Scientist: The target is a DUF6916 family protein from Nocardioides aromaticivorans, possibly a single domain of it, and the binder is a nanobody.

Target: MQWLTHDDFAGRIGETFTVATADGGRVALVLVEATLGPDLGGPGPDGATRHQFALVLDGPDGLGQAVRRVEHGDLGTIDLFLVPIGHGRYEAAFG

Starting nanobody: DVQLVESGGGLVNPGGSLRLSCAASGRTDYIIYMGWFRQAPGKEREFVVAISFRGYTADAVSLEGRFTISRDNAKNTVYLQINSLRPEDTAVYYCASMSNQVYTDDDMLHLFDYWGQGTLVTVSS

Here is the predicted structure of the unmutated complex.
């Protein structure tokens, strides 16, 4: 599992993240927001810490909340817990 | 470590409303989601609703918008407003929080790392 931080996403607004669906299709989501949260999260792998942050992704309606395997050209394969927040928008929150 | 204490369960008539509360204490600064699950007799515990540290809500589609989560100004308490209660809503309702995205196998239950003791809601038939 990659240990990604806000800085890995902050310069990538407008870039596409592709989700493979269970039926063999692909769904494109576009990163539209990367925002720091108020607090430092708990320790991660090997004691690493990361400031809380959230991503907002935009795409088709109809994805339910789940951990989704997502592909990005530079970041590779990423697992994101995506939560629909309305109007084709999805939040991934990290601590 | 996060501690969660639910309150507000009880017996209600069909069509009625109920408000559940969940007070969090401890390392609440770690919390990225707080929410509610429920478990009816003989059924798996199921996701109801959650709210992120930014205030966005995630709702189970099958509940038809009858369940609303809110957070009070102190940020350590969330509420579940349940409207238009039906007998099938009878369940133990659990408060849960997510502190960090720990690797998991798509199971919603494994994403939430702290749990309350549960509060029983009974809808008379």
């Amino acid at each position: 599992m990659q240990w990604l931080t806000h800085d890995d996403f902050a310069g990538r607004i407008g870039e596409t993240f592709t989700v493979a669906t269970a039926d063999g299709g692909r769904v494109a989501l576009v990163l539209v927001e990367a925002t720091l949260g108020p607090d430092l999260g708990g320790p991660g792998p090997d004691g690493a810490t990361r400031h809380q942050f959230a991503l907002v992704l935009d795409g088709p309606d109809g994805l339910g909340q789940a951990v989704r395997r997502v592909e990005h050209g530079d970041l590779g394969t990423i697992d994101l817990f995506l939560v629909p927040i309305g109007h084709g928008r999805y939040e991934a929150a990290f601590g | 470590d996060v501690q969660l204490v639910e309150s507000g369960g009880g017996l209600v008539n069909p069509g009625g409303s109920l408000r559940l509360s969940c007070a969090a204490s401890g390392r609440t600064d770690y919390i990225i989601y707080m929410g509610w699950f429920r478990q009816a007799p003989g059924k798996e515990r199921e996701f109801v609703v959650a709210i992120s540290f930014r205030g966005y809500t995630a709702d189970a589609v099958s509940l038809e918008g009858r369940f609303t989560i809110s957070r009070d100004n102190a940020k350590n308490t969330v509420y579940l407003q349940i409207n238009s209660l039906r007998p099938e809503d009878t369940a133990v309702y659990y408060c849960a929080s997510m502190s960090n995205q720990v690797y998991t196998d798509d199971d919603m239950l494994h994403l939430f790392d702290y749990w309350g003791q549960g509060t029983l809601v009974t809808v008379s038939s």

Where is the site?

Colleague: It spans several target strands, including V67, F81, V83, E91, A93 and F94, and loops carrying G41, G42, Q52 and Q65. Numbering is sequential along each chain, with no antibody scheme. All structures and effects on binding here are computed, and none has been tested experimentally.

Scientist: Each round edits the parent sequence, the best nanobody so far. How does T104K in CDR3 affect affinity?

Colleague: It has no discernible predicted effect. Neither threonine nor lysine keeps steady contact with the target, so the added charge has no evident partner. The parent sequence stays.

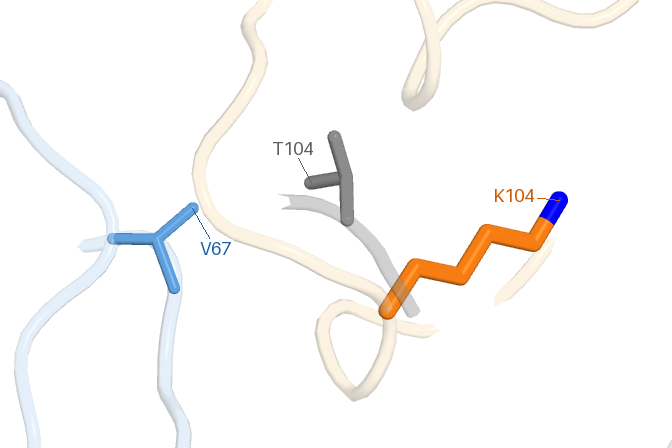
T104K near target V67, with the old side chain gray, the new one orange and target residues blue. Dashes in these pictures mark polar contacts in a single prediction; a bond that most other predictions lack is treated as absent in the text.

Scientist: True or false: Y56I in CDR2 strengthens binding.

Colleague: False; predicted binding is essentially unchanged, so we keep tyrosine. Isoleucine still lies against target I85 and E91 and adds V83, while binder I32 loses target A93. The aromatic ring seems dispensable.

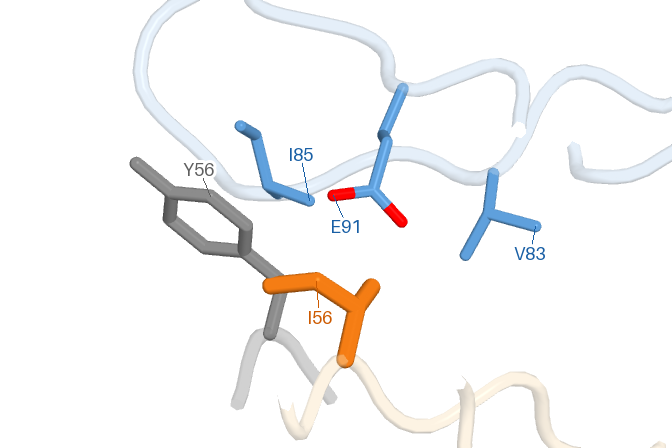
Y56I with target V83, I85 and E91.

Scientist: With Y30F in CDR1, would the binder hold on more firmly?

Colleague: No, about as firmly in the model, and the edit is dropped. Both rings rest on target G41 and G42, and phenylalanine also reaches P43. The hydroxyl apparently contributes little.

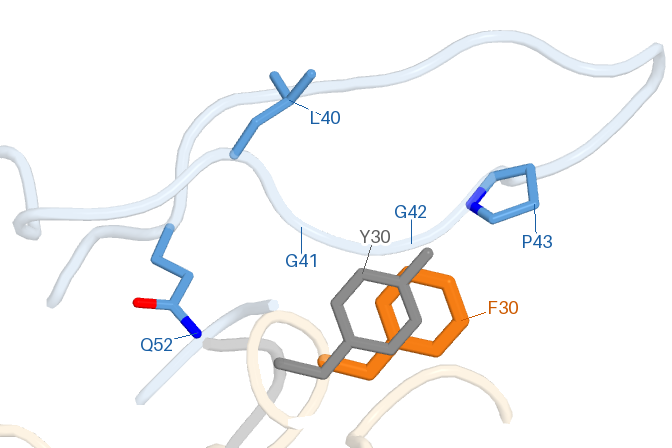
Y30F with target L40, G41, G42, P43 and Q52.

Scientist: Predict what S52T in CDR2 does to complex formation.

Colleague: It is predicted to leave it unaffected. Threonine keeps serine's hydrogen bond to target E91 and presses against that residue too. Contacts shift elsewhere, but a similar hydroxyl seems to do a similar job. Serine stays.

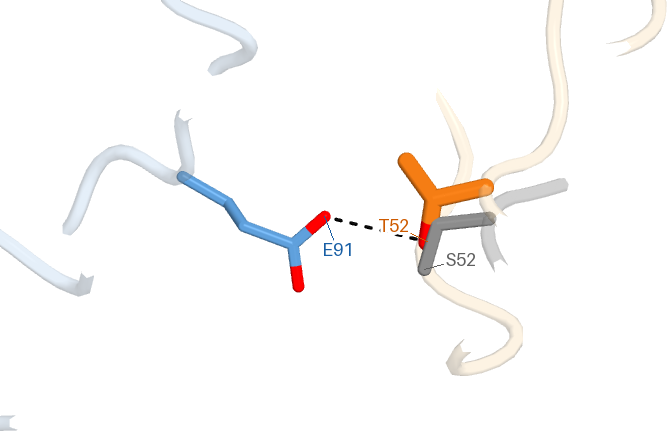
S52T with target E91.

Scientist: Evaluate Y103W in CDR3.

Colleague: Predicted affinity is about the same. Tyrosine only grazes target M1 and D79, whereas the larger tryptophan settles against M1. That contact at the chain's tip brings no net gain, and the edit isn't kept.

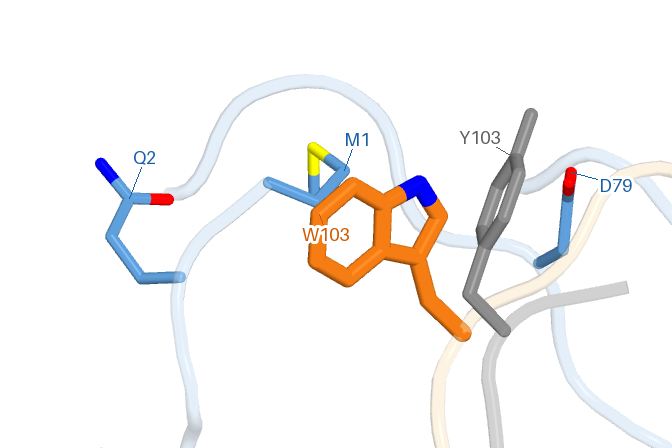
Y103W with target M1, Q2 and D79, the old binder laid onto the new pose.

Scientist: True or false: I31H and I32Y in CDR1, with F53E and R54T in CDR2, strengthen binding.

Colleague: False; predicted binding is far weaker, and we discard them. The variant can't be placed reliably, so its contacts are unknown. In the parent sequence, I31 skims target Q52, I32 meets target Q52, A93 and F94, binder F53 lies against target G37, P38, Q52 and F53, and R54 forms salt bridges with target E33 and E91. Disturbing that packing and charge pairing could explain it, but no edit can be singled out.

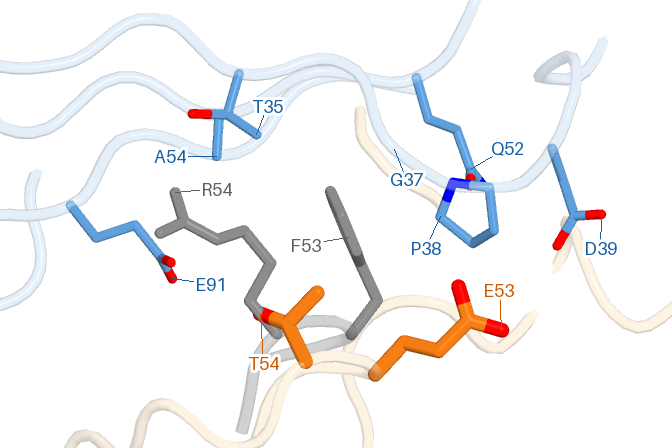
F53E and R54T with target G37, P38, Q52, A54 and E91, the variant laid onto the earlier design's pose.

Scientist: Would Q101M in CDR3 give a firmer hold?

Colleague: No, the modelled hold is about as firm. Methionine gives up glutamine's hydrogen bond to the backbone of target A93 and merely brushes R50 and G95. Binder Y103 gains contact with target D79, perhaps compensating. The parent sequence stands.

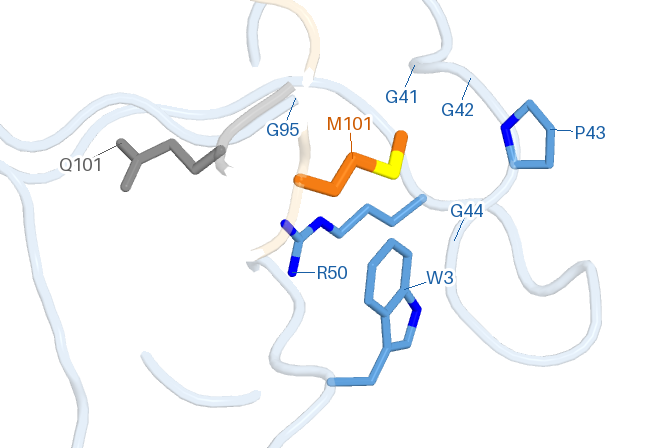
Q101M with target P43, R50 and G95.

Scientist: What do you predict for complex formation with L111Q in CDR3?

Colleague: No appreciable change is predicted, so leucine remains. It touches target V67 and F81, while polar glutamine keeps only V67. Gains elsewhere, including a hydrogen bond from binder Y103 to the backbone of target Q2, may offset the loss.

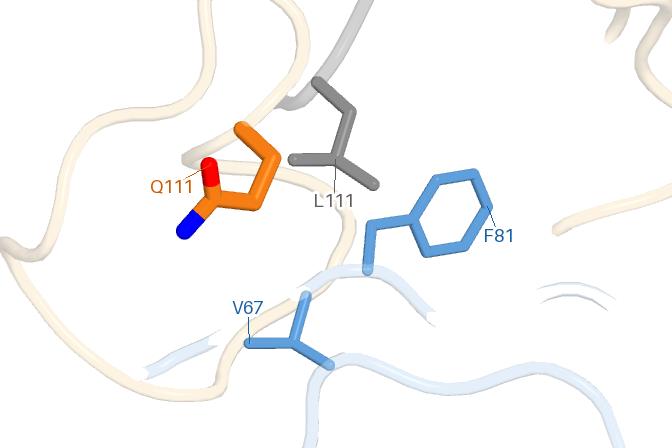
L111Q with target V67 and F81.

Scientist: Evaluate Q101N, D105G and D106T together in CDR3.

Colleague: Predicted affinity increases, and this becomes the parent sequence. The shorter N101 keeps the hydrogen bond to target A93's backbone and adds contact with F94. Where D105 had no steady partner, glycine hydrogen-bonds through its backbone to target D79. Position 106 still only skims target V67. Removing negative charge near that target aspartate may help, though the edits' shares can't be separated.

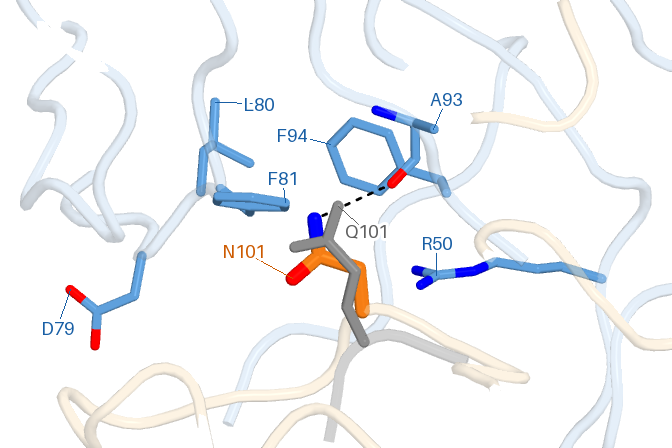
Q101N with target L80, F81, A93 and F94.

Scientist: True or false: I32Y alone strengthens binding.

Colleague: False; binding is predicted to be far weaker, and isoleucine stays. It nestles among target Q52, A93, F94 and G95, whereas the tyrosine variant has no dependable placement. The ring is probably too bulky for that space, which could also account for the earlier loss involving I32Y.

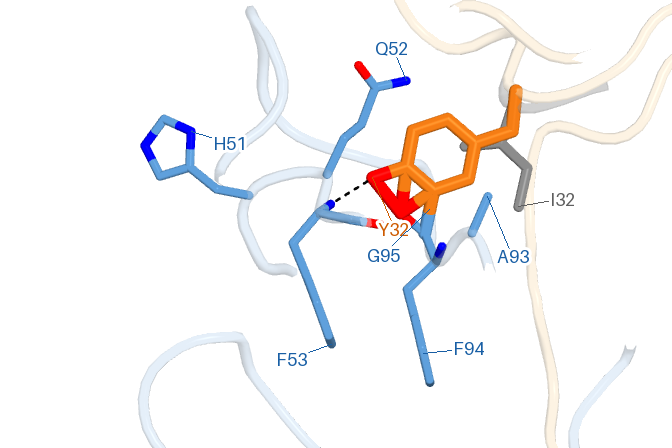
I32Y with target Q52, A93, F94 and G95.

Scientist: Would the hold be firmer with Y33A in CDR1, T57Y in CDR2, and Y103H and G105S in CDR3?

Colleague: No, it is predicted to be less firm, so none carries forward. Alanine loses Y33's contact with target F81, and serine loses G105's backbone hydrogen bond to target D79. Positions 57 and 103 touch the target only lightly, before and after. Either loss could matter, but neither is isolated.

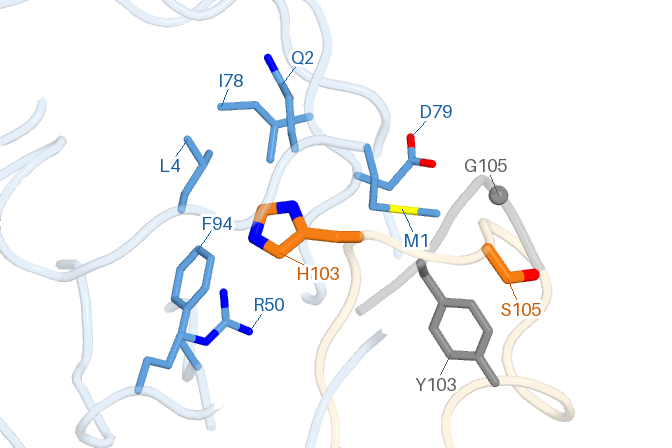
Y103H and G105S with target M1, Q2, I78 and D79.

Scientist: Predict the effect of Y30K on complex formation.

Colleague: It is predicted to be disfavored, and we retain tyrosine. In this parent sequence, Y30 covers target G41, G42 and P43, and its backbone hydrogen-bonds to Q52. Lysine keeps only G42. Since phenylalanine was tolerated, a flat ring probably suits this exposed, glycine-rich loop better than a flexible, charged chain.

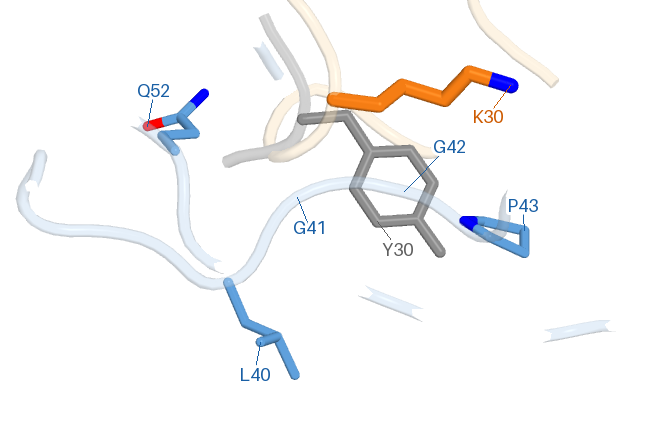
Y30K with target G41, G42, P43 and Q52.

Scientist: How do F53S and D59P in CDR2, with N101R and G105N in CDR3, affect affinity?

Colleague: There is no discernible predicted effect, and the parent sequence stays. S53 loses the ring's packing around target P38 and Q52, P59 loses a backbone hydrogen bond to target Q65, and R101 leaves target A93 and F94, just grazing R50. N105 bonds to target R69 instead of D79, while binder Y33 gains hydrogen bonds to target E91 and A93. The contacts don't clearly explain why so much loss costs so little.

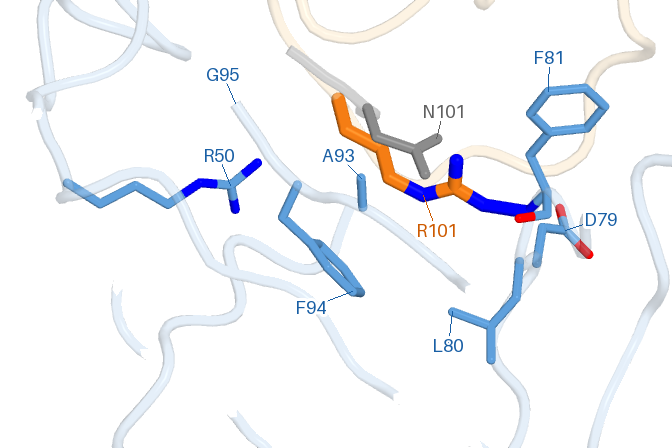
N101R with target R50, F81, A93 and F94.

Scientist: True or false: S52R strengthens binding.

Colleague: True, predicted binding improves greatly, giving a new parent sequence. Serine's hydrogen bond to target E91 becomes a salt bridge, and arginine also lies against target A93. Binder Y33 gains hydrogen bonds to target E91 and the A93 backbone, although some contacts with target G37, D39 and Q52 disappear. Arginine's reach and positive charge likely supply what serine and threonine cannot.

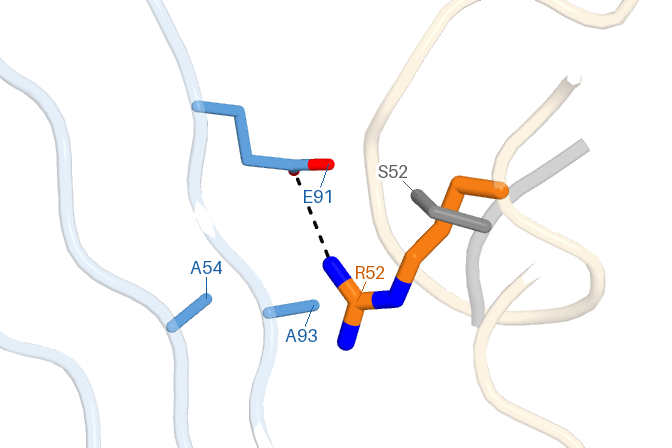
S52R with target A54, E91 and A93.

Scientist: Would I32V and R52S, plus M98F and N101Q in CDR3, make the binder hold more firmly?

Colleague: No, far less firmly in the model, so the set is dropped. S52 returns to a simple hydrogen bond with target E91, and binder Y33 loses target V83 and A93. V32 keeps target A93 and F94 but loses Q52 and G95. F98 meets target F81 as methionine did, and Q101 retains its bonds to the target backbone but loses some packing. The missing salt bridge is the likeliest cause, since this reverses S52R.

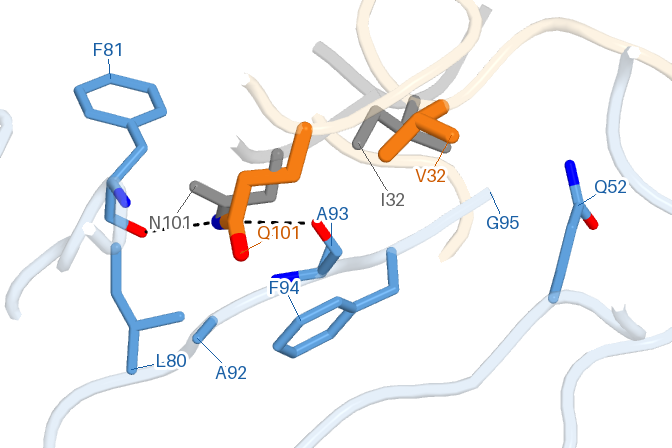
N101Q and I32V with target Q52, F81, A93 and F94.

Scientist: Predict complex formation with R52N, plus S99A, G105R and L111F in CDR3.

Colleague: It is predicted to be strongly disfavored, and we keep the parent sequence. Neutral N52 only hydrogen-bonds to target E91, and binder Y33 loses its bonds to target E91 and A93. R105 forfeits the backbone bond to target D79, F111 trades target F81 for V67, and position 99 remains marginal. Losing arginine at 52 again looks important, though the other edits may contribute.

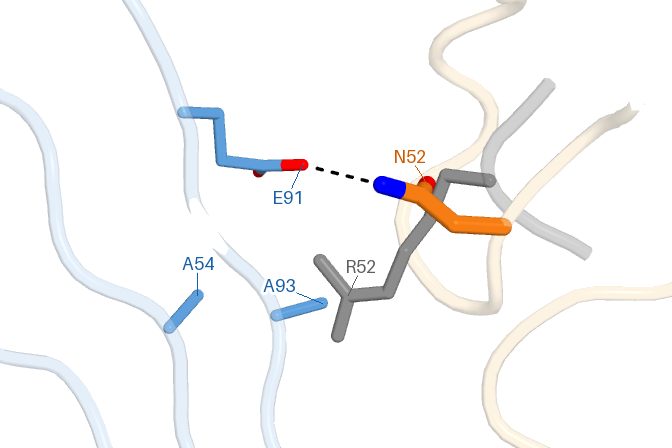
R52N with target A54, E91 and A93.

Scientist: Evaluate I32V together with N101S, Y103G and D107S in CDR3.

Colleague: Predicted affinity increases, and this becomes the parent sequence. S101 now pairs backbone to backbone with target F81 and A93 and touches A92. G103 exchanges tyrosine's contact with target M1 for a backbone pairing with D79. V32 again keeps only target A93 and F94, and position 107 still just brushes target V67. Smaller side chains may let CDR3 lie closer along the target's strands, but the credit belongs to the group.

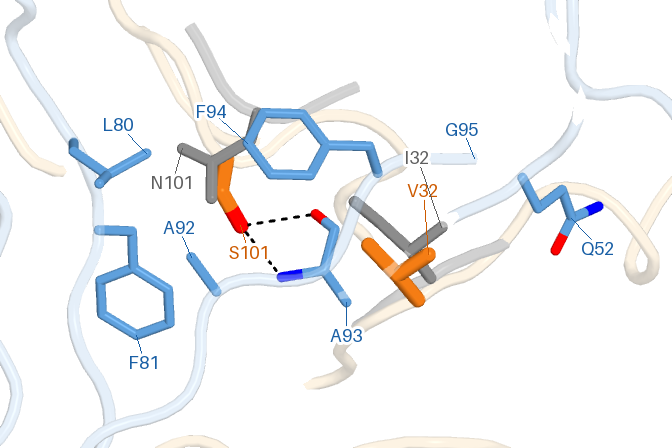
N101S and I32V with target F81, A92, A93 and F94.

Scientist: True or false: L111F alone strengthens binding.

Colleague: False; predicted binding is essentially unchanged, so leucine stays. Phenylalanine keeps target V67 and F81 and adds D79 and L80. With glutamine also tolerated earlier, this position seems permissive despite the differences in contact.

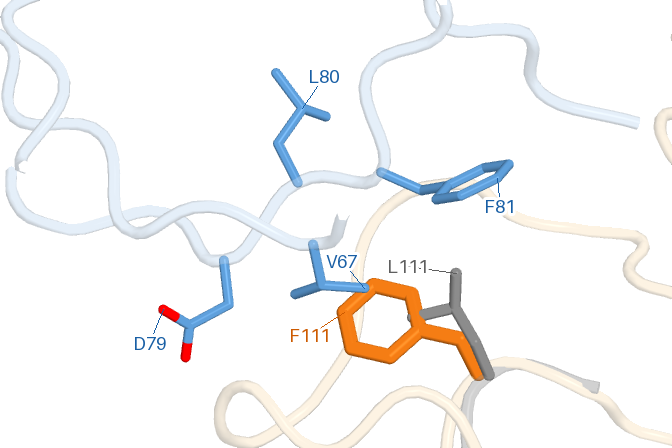
L111F with target V67, D79, L80 and F81.

Scientist: Which design is best overall?

Colleague: The one carrying I32V, S52R, Q101S, Y103G, D105G, D106T and D107S. It is predicted to bind far better than the starting nanobody, with a confidently modelled interface.

Final nanobody: DVQLVESGGGLVNPGGSLRLSCAASGRTDYIVYMGWFRQAPGKEREFVVAIRFRGYTADAVSLEGRFTISRDNAKNTVYLQINSLRPEDTAVYYCASMSNSVGTGTSMLHLFDYWGQGTLVTVSS

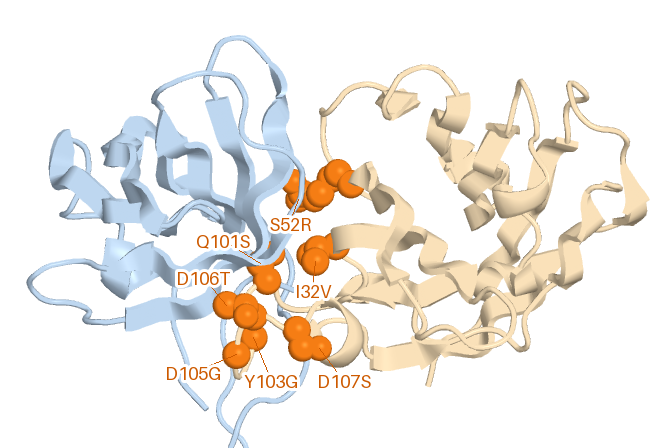
The final complex, with the target pale blue, the binder pale orange and side chains that differ from the start as orange spheres.

Scientist: So what does this target want from a binder?

Colleague: The predictions most clearly favor arginine at binder position 52, paired with target E91 and accompanied by Y33, which links target F81, V83, E91 and A93. They favor a compact aliphatic residue at 32, against target A93 and F94, and an aromatic ring at 30, over target G41 and G42.

In CDR3 they favor small residues, with S101, G103 and G105 making backbone hydrogen bonds to target D79, F81 and A93, though those edits arrived in groups. Binder F47, M98, M108 and L111 provide hydrophobic cover for target F81.

They argue against tyrosine at 32, lysine at 30 and giving up arginine at 52 for a short neutral side chain. Larger rings at 103 or 111 add contact without improving predicted binding.